# Fitting a minibinder to the helices of a plant bHLH protein

The surface in question runs along the helices at the N-terminal end of the target, a flowering-plant bHLH transcription factor with an ACT-like domain. A 68-residue minibinder lays two helices against it.

Target: MVSREHKKAGLREQLQLLRSVTHSNAVDKTSILGDAARYIEELKQKVVKLNQEIAHAQSAVKQTTMPKVTVQTLGTGFLIKVVSIKNMPGLLVSVLEAFEELGLHVLEARASCADSFRLEAVGGENQETYVDAHLVKEAVLQAIRKCSEQD

Starting binder: NDEEVVFIVRKEARRILKILLKLLKLLRKLLKDDGDDELLLKVLKEAWDLLAEFADLDGFLMLLKKDD

Backbone model:
Amino acid sequence: MVSREHKKAGLREQLQLLRSVTHSNAVDKTSILGDAARYIEELKQKVVKLNQEIAHAQSAVKQTTMPKVTVQTLGTGFLIKVVSIKNMPGLLVSVLEAFEELGLHVLEARASCADSFRLEAVGGENQETYVDAHLVKEAVLQAIRKCSEQD
Amino acid sequence: NDEEVVFIVRKEARRILKILLKLLKLLRKLLKDDGDDELLLKVLKEAWDLLAEFADLDGFLMLLKKDD
């Protein structure tokens, strides 16, 4: 008694709540569900746009205030990429000094140091290494940070 | 400015998340009573997929709540 009649009353109540939340004007279940699908798609478009807006805002802040450092492990060494919108005096030297402090030997390097700064370097390990890519990245970021603070 | 944009986005995302959670509750209740309804299953799946879009935002929103 209670379970079947209660479920029918609950089902109609839940369907009416669904109709209200989704702003449906439909009266039958199938149409209310169709309206709900359209409403959820509209919410999805809003969420996609919100995600894009917040990612753009965060990326714009990072692009103007922080250089981008990527470190990939290569068998016996690392590929280090540094990109900054703004070049500053001593930036290349500071990054190379950070490599030496870690015991990395620069095997190959390509740099562009004009208005912007771009460095791609391959660094080999010395024999004493528990140096991983994360440590290399943090050391380079710290060197860049200290260089900008000495202005 | 970017801080105002982030604040507005967070507020709107919280509104949408609350609506979505209410929708998920309603759809799951309806599914218990009519588990073979193909349209209902599709709508529930679409709502569930939208919740996945909040995965990173949900963690972000929880951090904001604890900044008090």

Every structure here is computed, and each mutation's effect is inferred from the predicted interface rather than measured. All mutations are in the binder. Each mutant is built on and compared with the reference, the best design so far.

## p.Leu30Phe

Binder Leu30, in helix 1, rests on target Leu11, Gln14 and Leu15. True or false: with phenylalanine here, predicted binding stays about the same?

Result: False; it is far worse. No reliable pose emerges, perhaps because the rigid ring cannot fit.

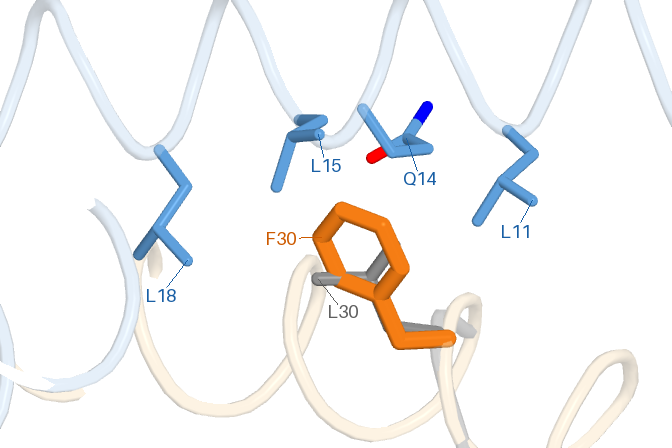
p.Leu30Phe on the reference pose, with the old side chain gray, the new one orange, and target Leu11, Gln14, Leu15 and Leu18 blue. In every panel, a dashed line is a polar contact in that particular model; the discussion ignores those that don't recur across predictions.

## p.Leu30Ile + p.Leu39Val

Leu30 becomes its isomer, while Leu39, in binder helix 2 against target Thr30 and Leu33, shrinks. Does this disrupt predicted association?

Result: No, it is essentially unaffected. Ile30 keeps leucine's partners, adds target Leu18 and hydrogen-bonds to Gln14 through the backbone; Val39 loses target Thr30. Both may be tolerated, or their effects may cancel. The reference stays.

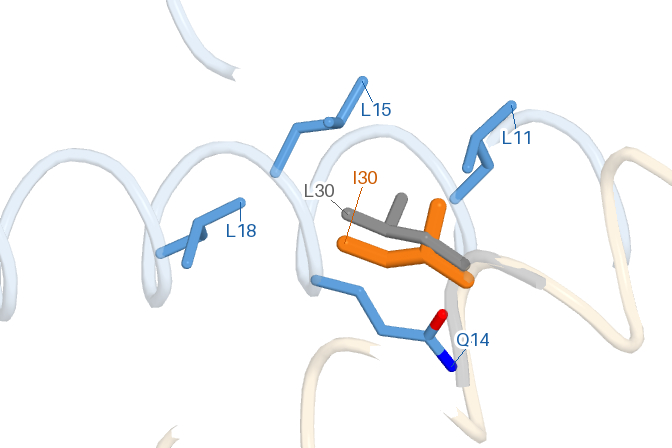
p.Leu30Ile beside target Leu11, Gln14, Leu15 and Leu18.

## p.Leu27Trp

Binder Leu27, in helix 1, leans on target Leu18. Is modelled binding worse or better with tryptophan?

Result: Far worse. The binder cannot be placed confidently, suggesting too little room for an indole.

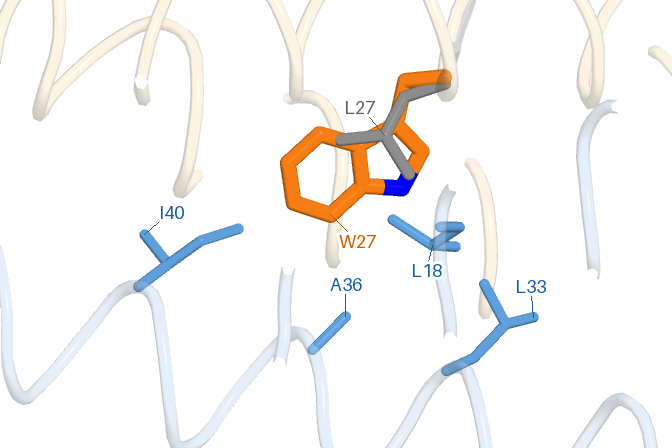
p.Leu27Trp on the reference pose, with target Leu18, Leu33, Ala36 and Ile40.

## p.Leu40Phe

Binder Leu40, in helix 2, meets target Leu33. Is phenylalanine harmful or helpful?

Result: Very harmful, the prediction says. There is no convincing pose; the ring probably crowds a spot suited to leucine.

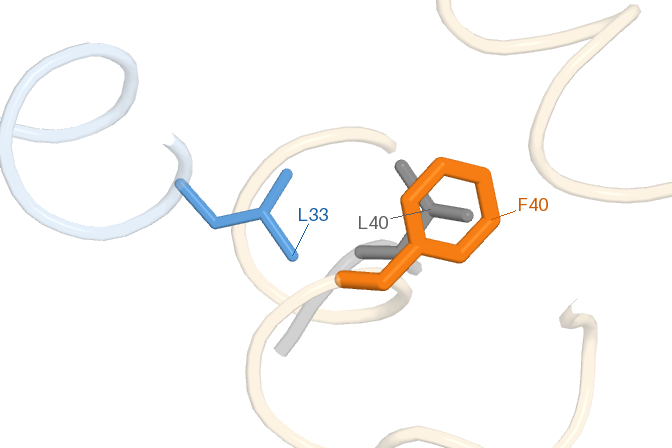
p.Leu40Phe beside target Leu33.

## p.Ala13Asn

Binder Ala13, in helix 1, only grazes target Leu50. With asparagine, do we lose affinity?

Result: Yes, predicted affinity falls. Asn13 reaches target Leu50, but the binder shifts. An amide is probably a poor partner for this greasy surface.

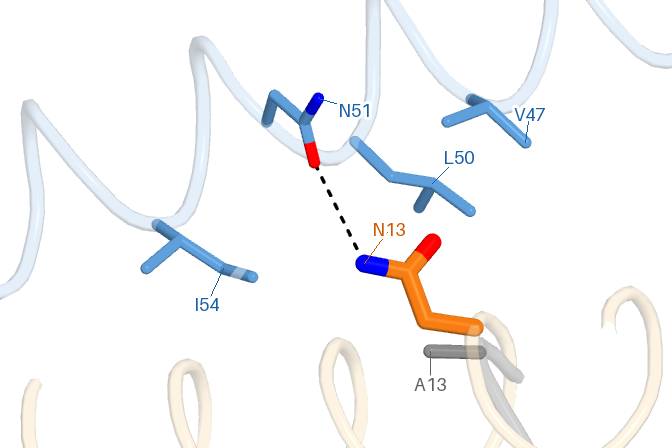
p.Ala13Asn, with the old binder laid onto the new pose, near target Val47, Leu50, Asn51 and Ile54.

## p.Leu27Ile

Consider again binder Leu27, on target Leu18. Would isoleucine bind any differently?

Result: Yes, more weakly in the model. Ile27 has no lasting target contact. Elsewhere, binder Leu23 gains target Ile40, and binder Glu46 nears the like-charged target Glu41. Since tryptophan also loses, position 27 seems to need leucine's shape.

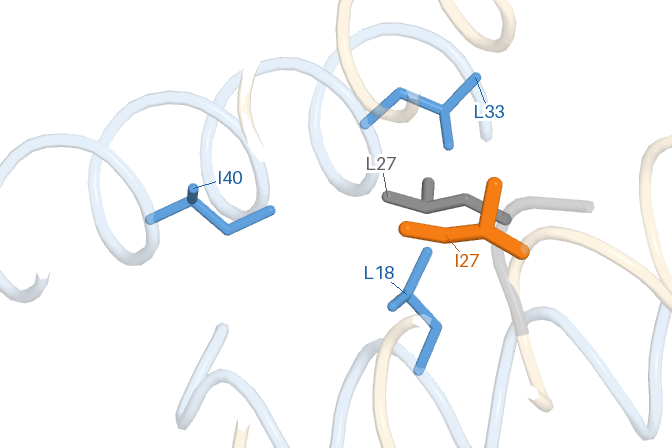
p.Leu27Ile with target Leu18, Leu33 and Ile40.

## p.Leu23Lys

Binder Leu23, midway along helix 1, lies against target Val21 and Tyr39. True or false: a lysine mutant is predicted to bind about equally?

Result: False; it fares far worse. No dependable pose remains, probably because burying a charge among hydrophobic side chains is costly.

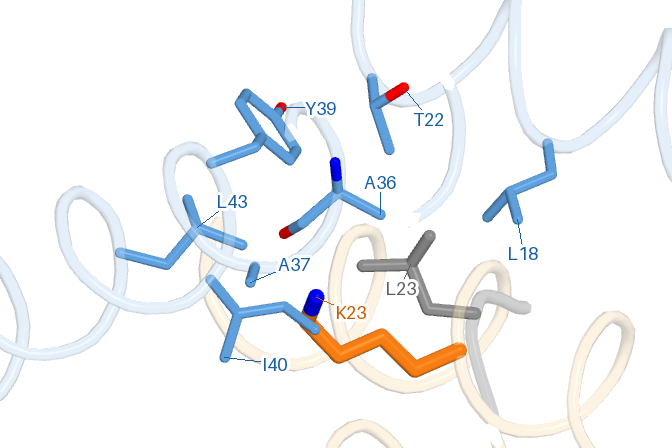
p.Leu23Lys on the reference pose, amid target Leu18, Thr22, Ala36, Ala37, Tyr39, Ile40 and Leu43.

## p.Leu26Ile

Binder Leu26, in helix 1, contacts target Leu17 and Leu18. Does isoleucine disrupt association?

Result: No, predicted association is promoted. Ile26 keeps those leucines and adds target Gln14, so its branching may fit more snugly. The gain comes despite binder Arg15 approaching the like-charged target Lys46. This mutant becomes the reference.

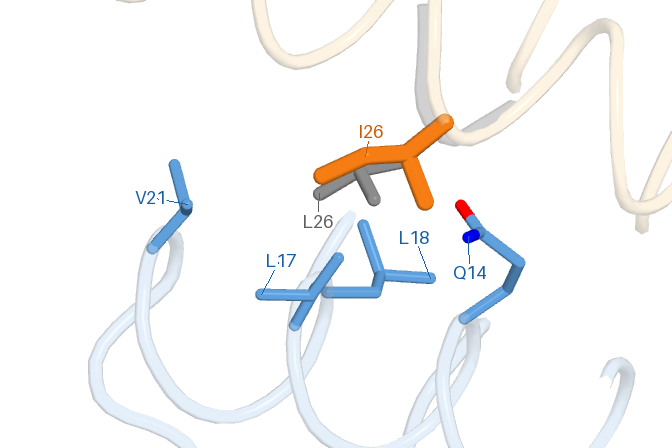
p.Leu26Ile with target Gln14, Leu17, Leu18 and Val21.

## p.Ala13Trp + p.Val43Tyr

Binder Ala13 skims target Leu50, and binder Val43, in helix 2, sits on target Ala37. Is predicted binding worse or better with both aromatic?

Result: Far worse. No credible pose is found. Crowding is plausible, but we cannot tell which ring is responsible.

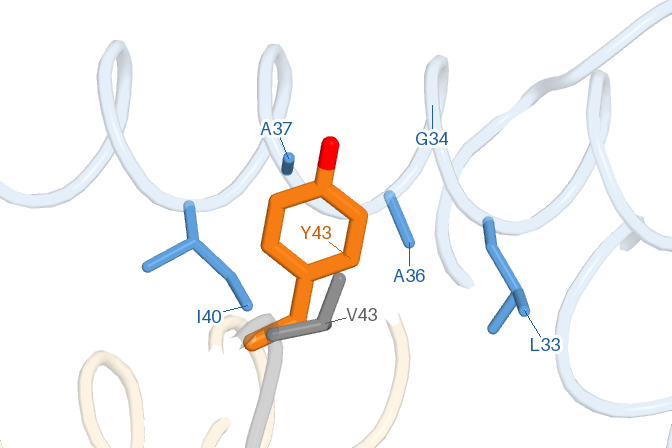
p.Val43Tyr on the reference pose, with target Leu33, Gly34, Ala36, Ala37 and Ile40.

## p.Phe60Ile

Binder Phe60, in the loop after helix 2, touches target Ile54. Is isoleucine harmful or helpful?

Result: Neither, by the prediction. Ile60 makes no consistent contact, but the pose moves and binder Leu57 meets target Leu50, possibly compensating. We keep the reference.

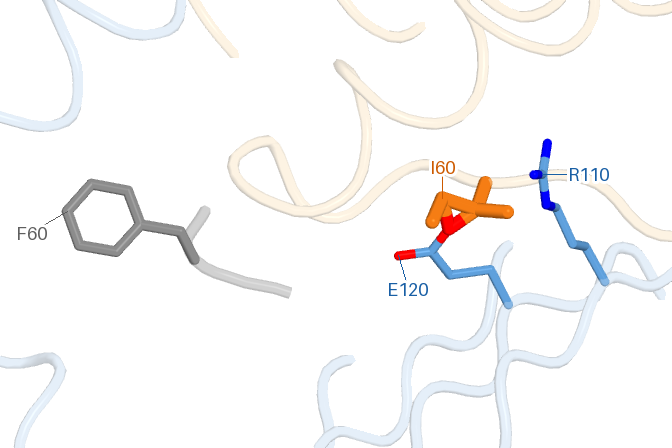
p.Phe60Ile, with the old binder laid onto the new pose, and target Arg110 and Glu120.

## p.Ala13Asp + p.Leu57Ala

Binder Ala13 lies just within reach of target Leu50, while the binder's loop residue Leu57 rests on target Asn51. If we change both, do we lose affinity?

Result: Yes, predicted affinity falls sharply. The binder shifts, Asp13 only brushes target Leu50, Asn51 and Ile54, and Ala57 loses steady contact. Charge beside hydrophobic residues, lost packing, or both could explain it.

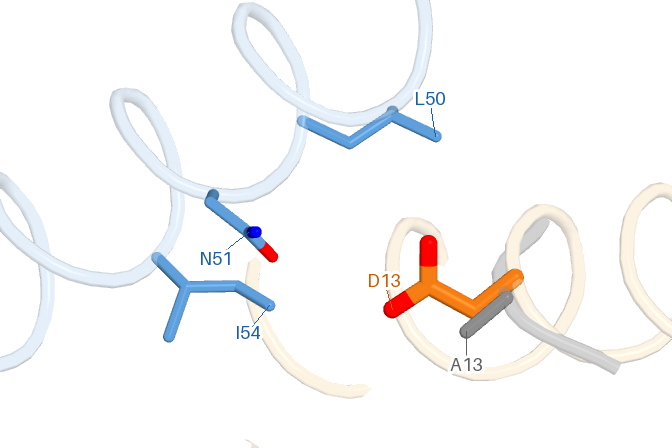
p.Ala13Asp, with the old binder laid onto the new pose, near target Leu50, Asn51 and Ile54.

## p.Glu46Lys

Binder Glu46, in helix 2, has glancing contact with target Ala37 and Ile40. Would reversing its charge change binding?

Result: No, essentially no difference is predicted. Lys46 settles on target Ala37 and forms a salt bridge with target Glu41, while binder Arg15 leaves target Lys46. These favorable-looking changes do not explain the flat outcome. The reference stands.

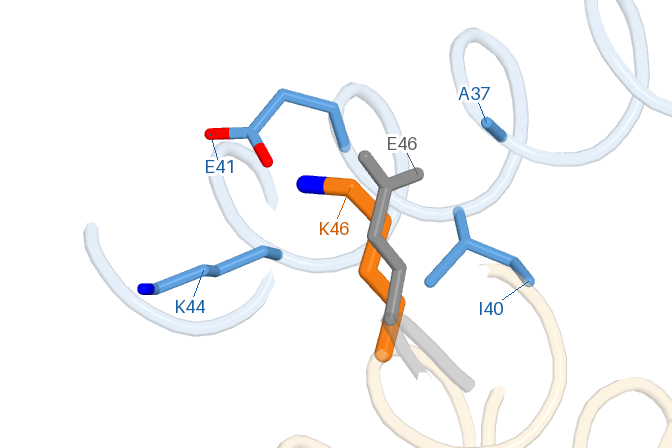
p.Glu46Lys with target Ala37, Ile40, Glu41 and Lys44.

## p.Asp33Leu

Binder Asp33, at the end of helix 1, scarcely reaches target Lys7 and Leu11. True or false: leucine leaves predicted binding about equal?

Result: False; it improves. Leu33 nestles against target Lys7 and Gly10. Glycine's lack of a side chain and lysine's hydrocarbon stem probably offer a nonpolar resting place. We carry this mutation forward.

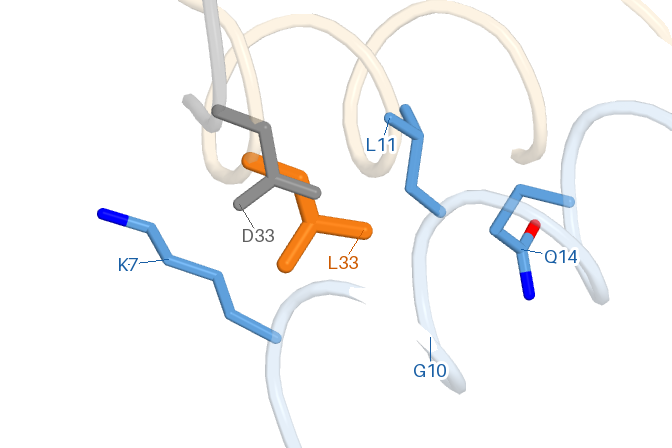
p.Asp33Leu with target Lys7, Gly10, Leu11 and Gln14.

## p.Val9Lys + p.Ala13Leu

In binder helix 1, Val9 contacts target Leu50 and Ile54, and Ala13, a turn along, hardly meets that leucine. Does this pair disrupt association?

Result: No, predicted association is promoted, and we have a new reference. Lys9 retains valine's partners and adds a salt bridge to target Glu53. Leu13 covers target Val47, Leu50 and Ile54.

The pose shifts: binder Val6 gains target Ala57 and Gln58, and binder Glu53 gains target Val47. Binder Arg15 and Ile16 leave target Lys46, and binder Leu57 leaves target Asn51. Charge pairing and fuller hydrophobic cover could both help, but neither mutation is tested alone.

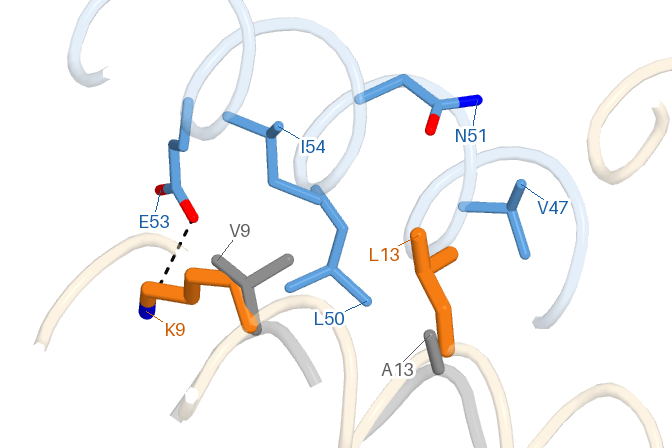
p.Val9Lys + p.Ala13Leu with target Val47, Leu50, Asn51, Glu53 and Ile54.

## p.Val6Ile

Binder Val6, early in helix 1, now lies on target Ala57 and Gln58. Is modelled binding worse or better with isoleucine?

Result: Neither; it is about unchanged. Ile6 has the same partners, so the extra carbon seems to add little. Binder Leu50 loses target Val47. Valine stays.

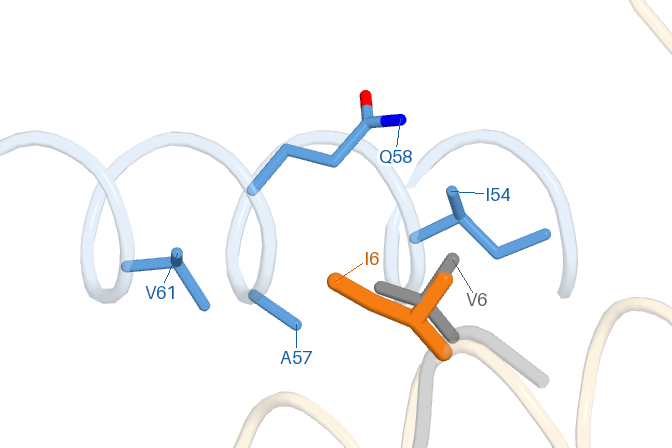
p.Val6Ile with target Ile54, Ala57, Gln58 and Val61.

## p.Leu13Tyr

Binder Leu13 spans target Val47, Leu50 and Ile54. Is tyrosine harmful or helpful?

Result: Harmful, as modelled. Tyr13 trades target Ile54 for Asn51. Binder Ile16 regains target Lys46, but binder Leu50 and Glu53 both lose target Val47. The larger ring may push neighboring packing apart, so we keep leucine.

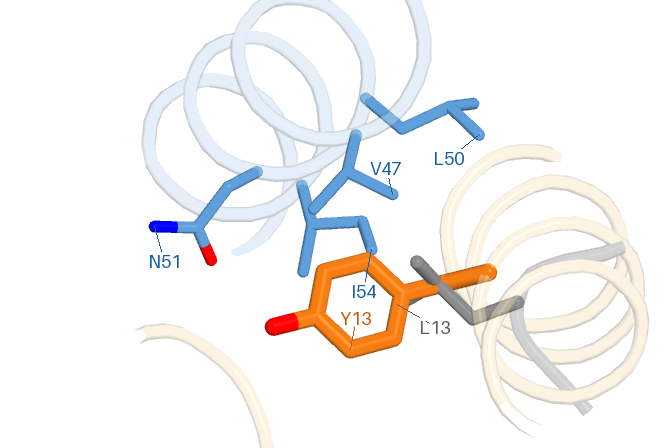
p.Leu13Tyr with target Val47, Leu50, Asn51 and Ile54.

## p.Asp2Asn

Binder Asp2, at the start of helix 1, touches target Ala57 and Val61. With asparagine, do we lose affinity?

Result: No, predicted affinity is about kept. Asn2 holds only target Ala57, suggesting that neither the charge nor the Val61 contact matters much. The reference is unchanged.

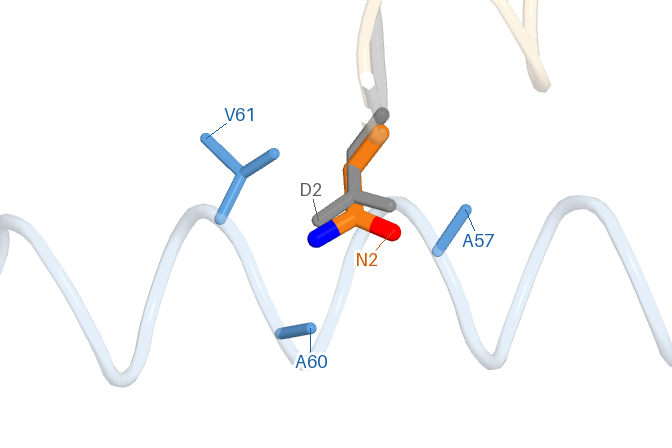
p.Asp2Asn with target Ala57, Ala60 and Val61.

## What does this target want?

The best design carries p.Val9Lys + p.Ala13Leu + p.Leu26Ile + p.Asp33Leu. It is predicted to bind far better than the starting binder, with a confidently modelled interface.

Final binder: NDEEVVFIKRKELRRILKILLKLLKILRKLLKLDGDDELLLKVLKEAWDLLAEFADLDGFLMLLKKDD

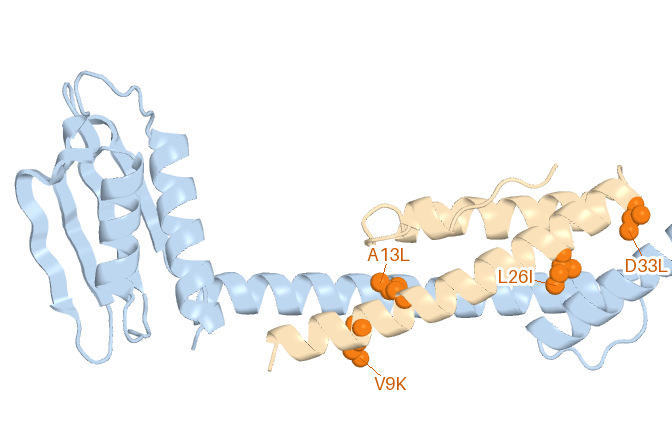
The final complex, target pale blue and binder pale orange, with side chains that differ from the start as orange spheres.

The predictions favor a long strip of medium-sized aliphatic side chains. At its heart, binder Leu23 meets target Val21 and Tyr39, Ile26 and Leu27 cover target Leu18, Leu30 meets target Gln14 and Leu15, and Leu40 rests on target Leu33. Shape matters: isoleucine is preferred at 26 and leucine at 27.

They also favor extending that strip, with binder Leu33 over target Lys7 and Gly10, and with Leu13 on target Val47, Leu50 and Ile54, accompanied by Lys9 reaching target Glu53. Binder positions 2, 6, 46 and 60 appear tolerant of the substitutions tried.

The predictions disfavor aromatic replacements at binder positions 13, 27, 30 and 40, lysine at 23 and asparagine at 13. Aspartate at 13, tyrosine at 43 and alanine at 57 are suspect, though each loses only as part of a pair.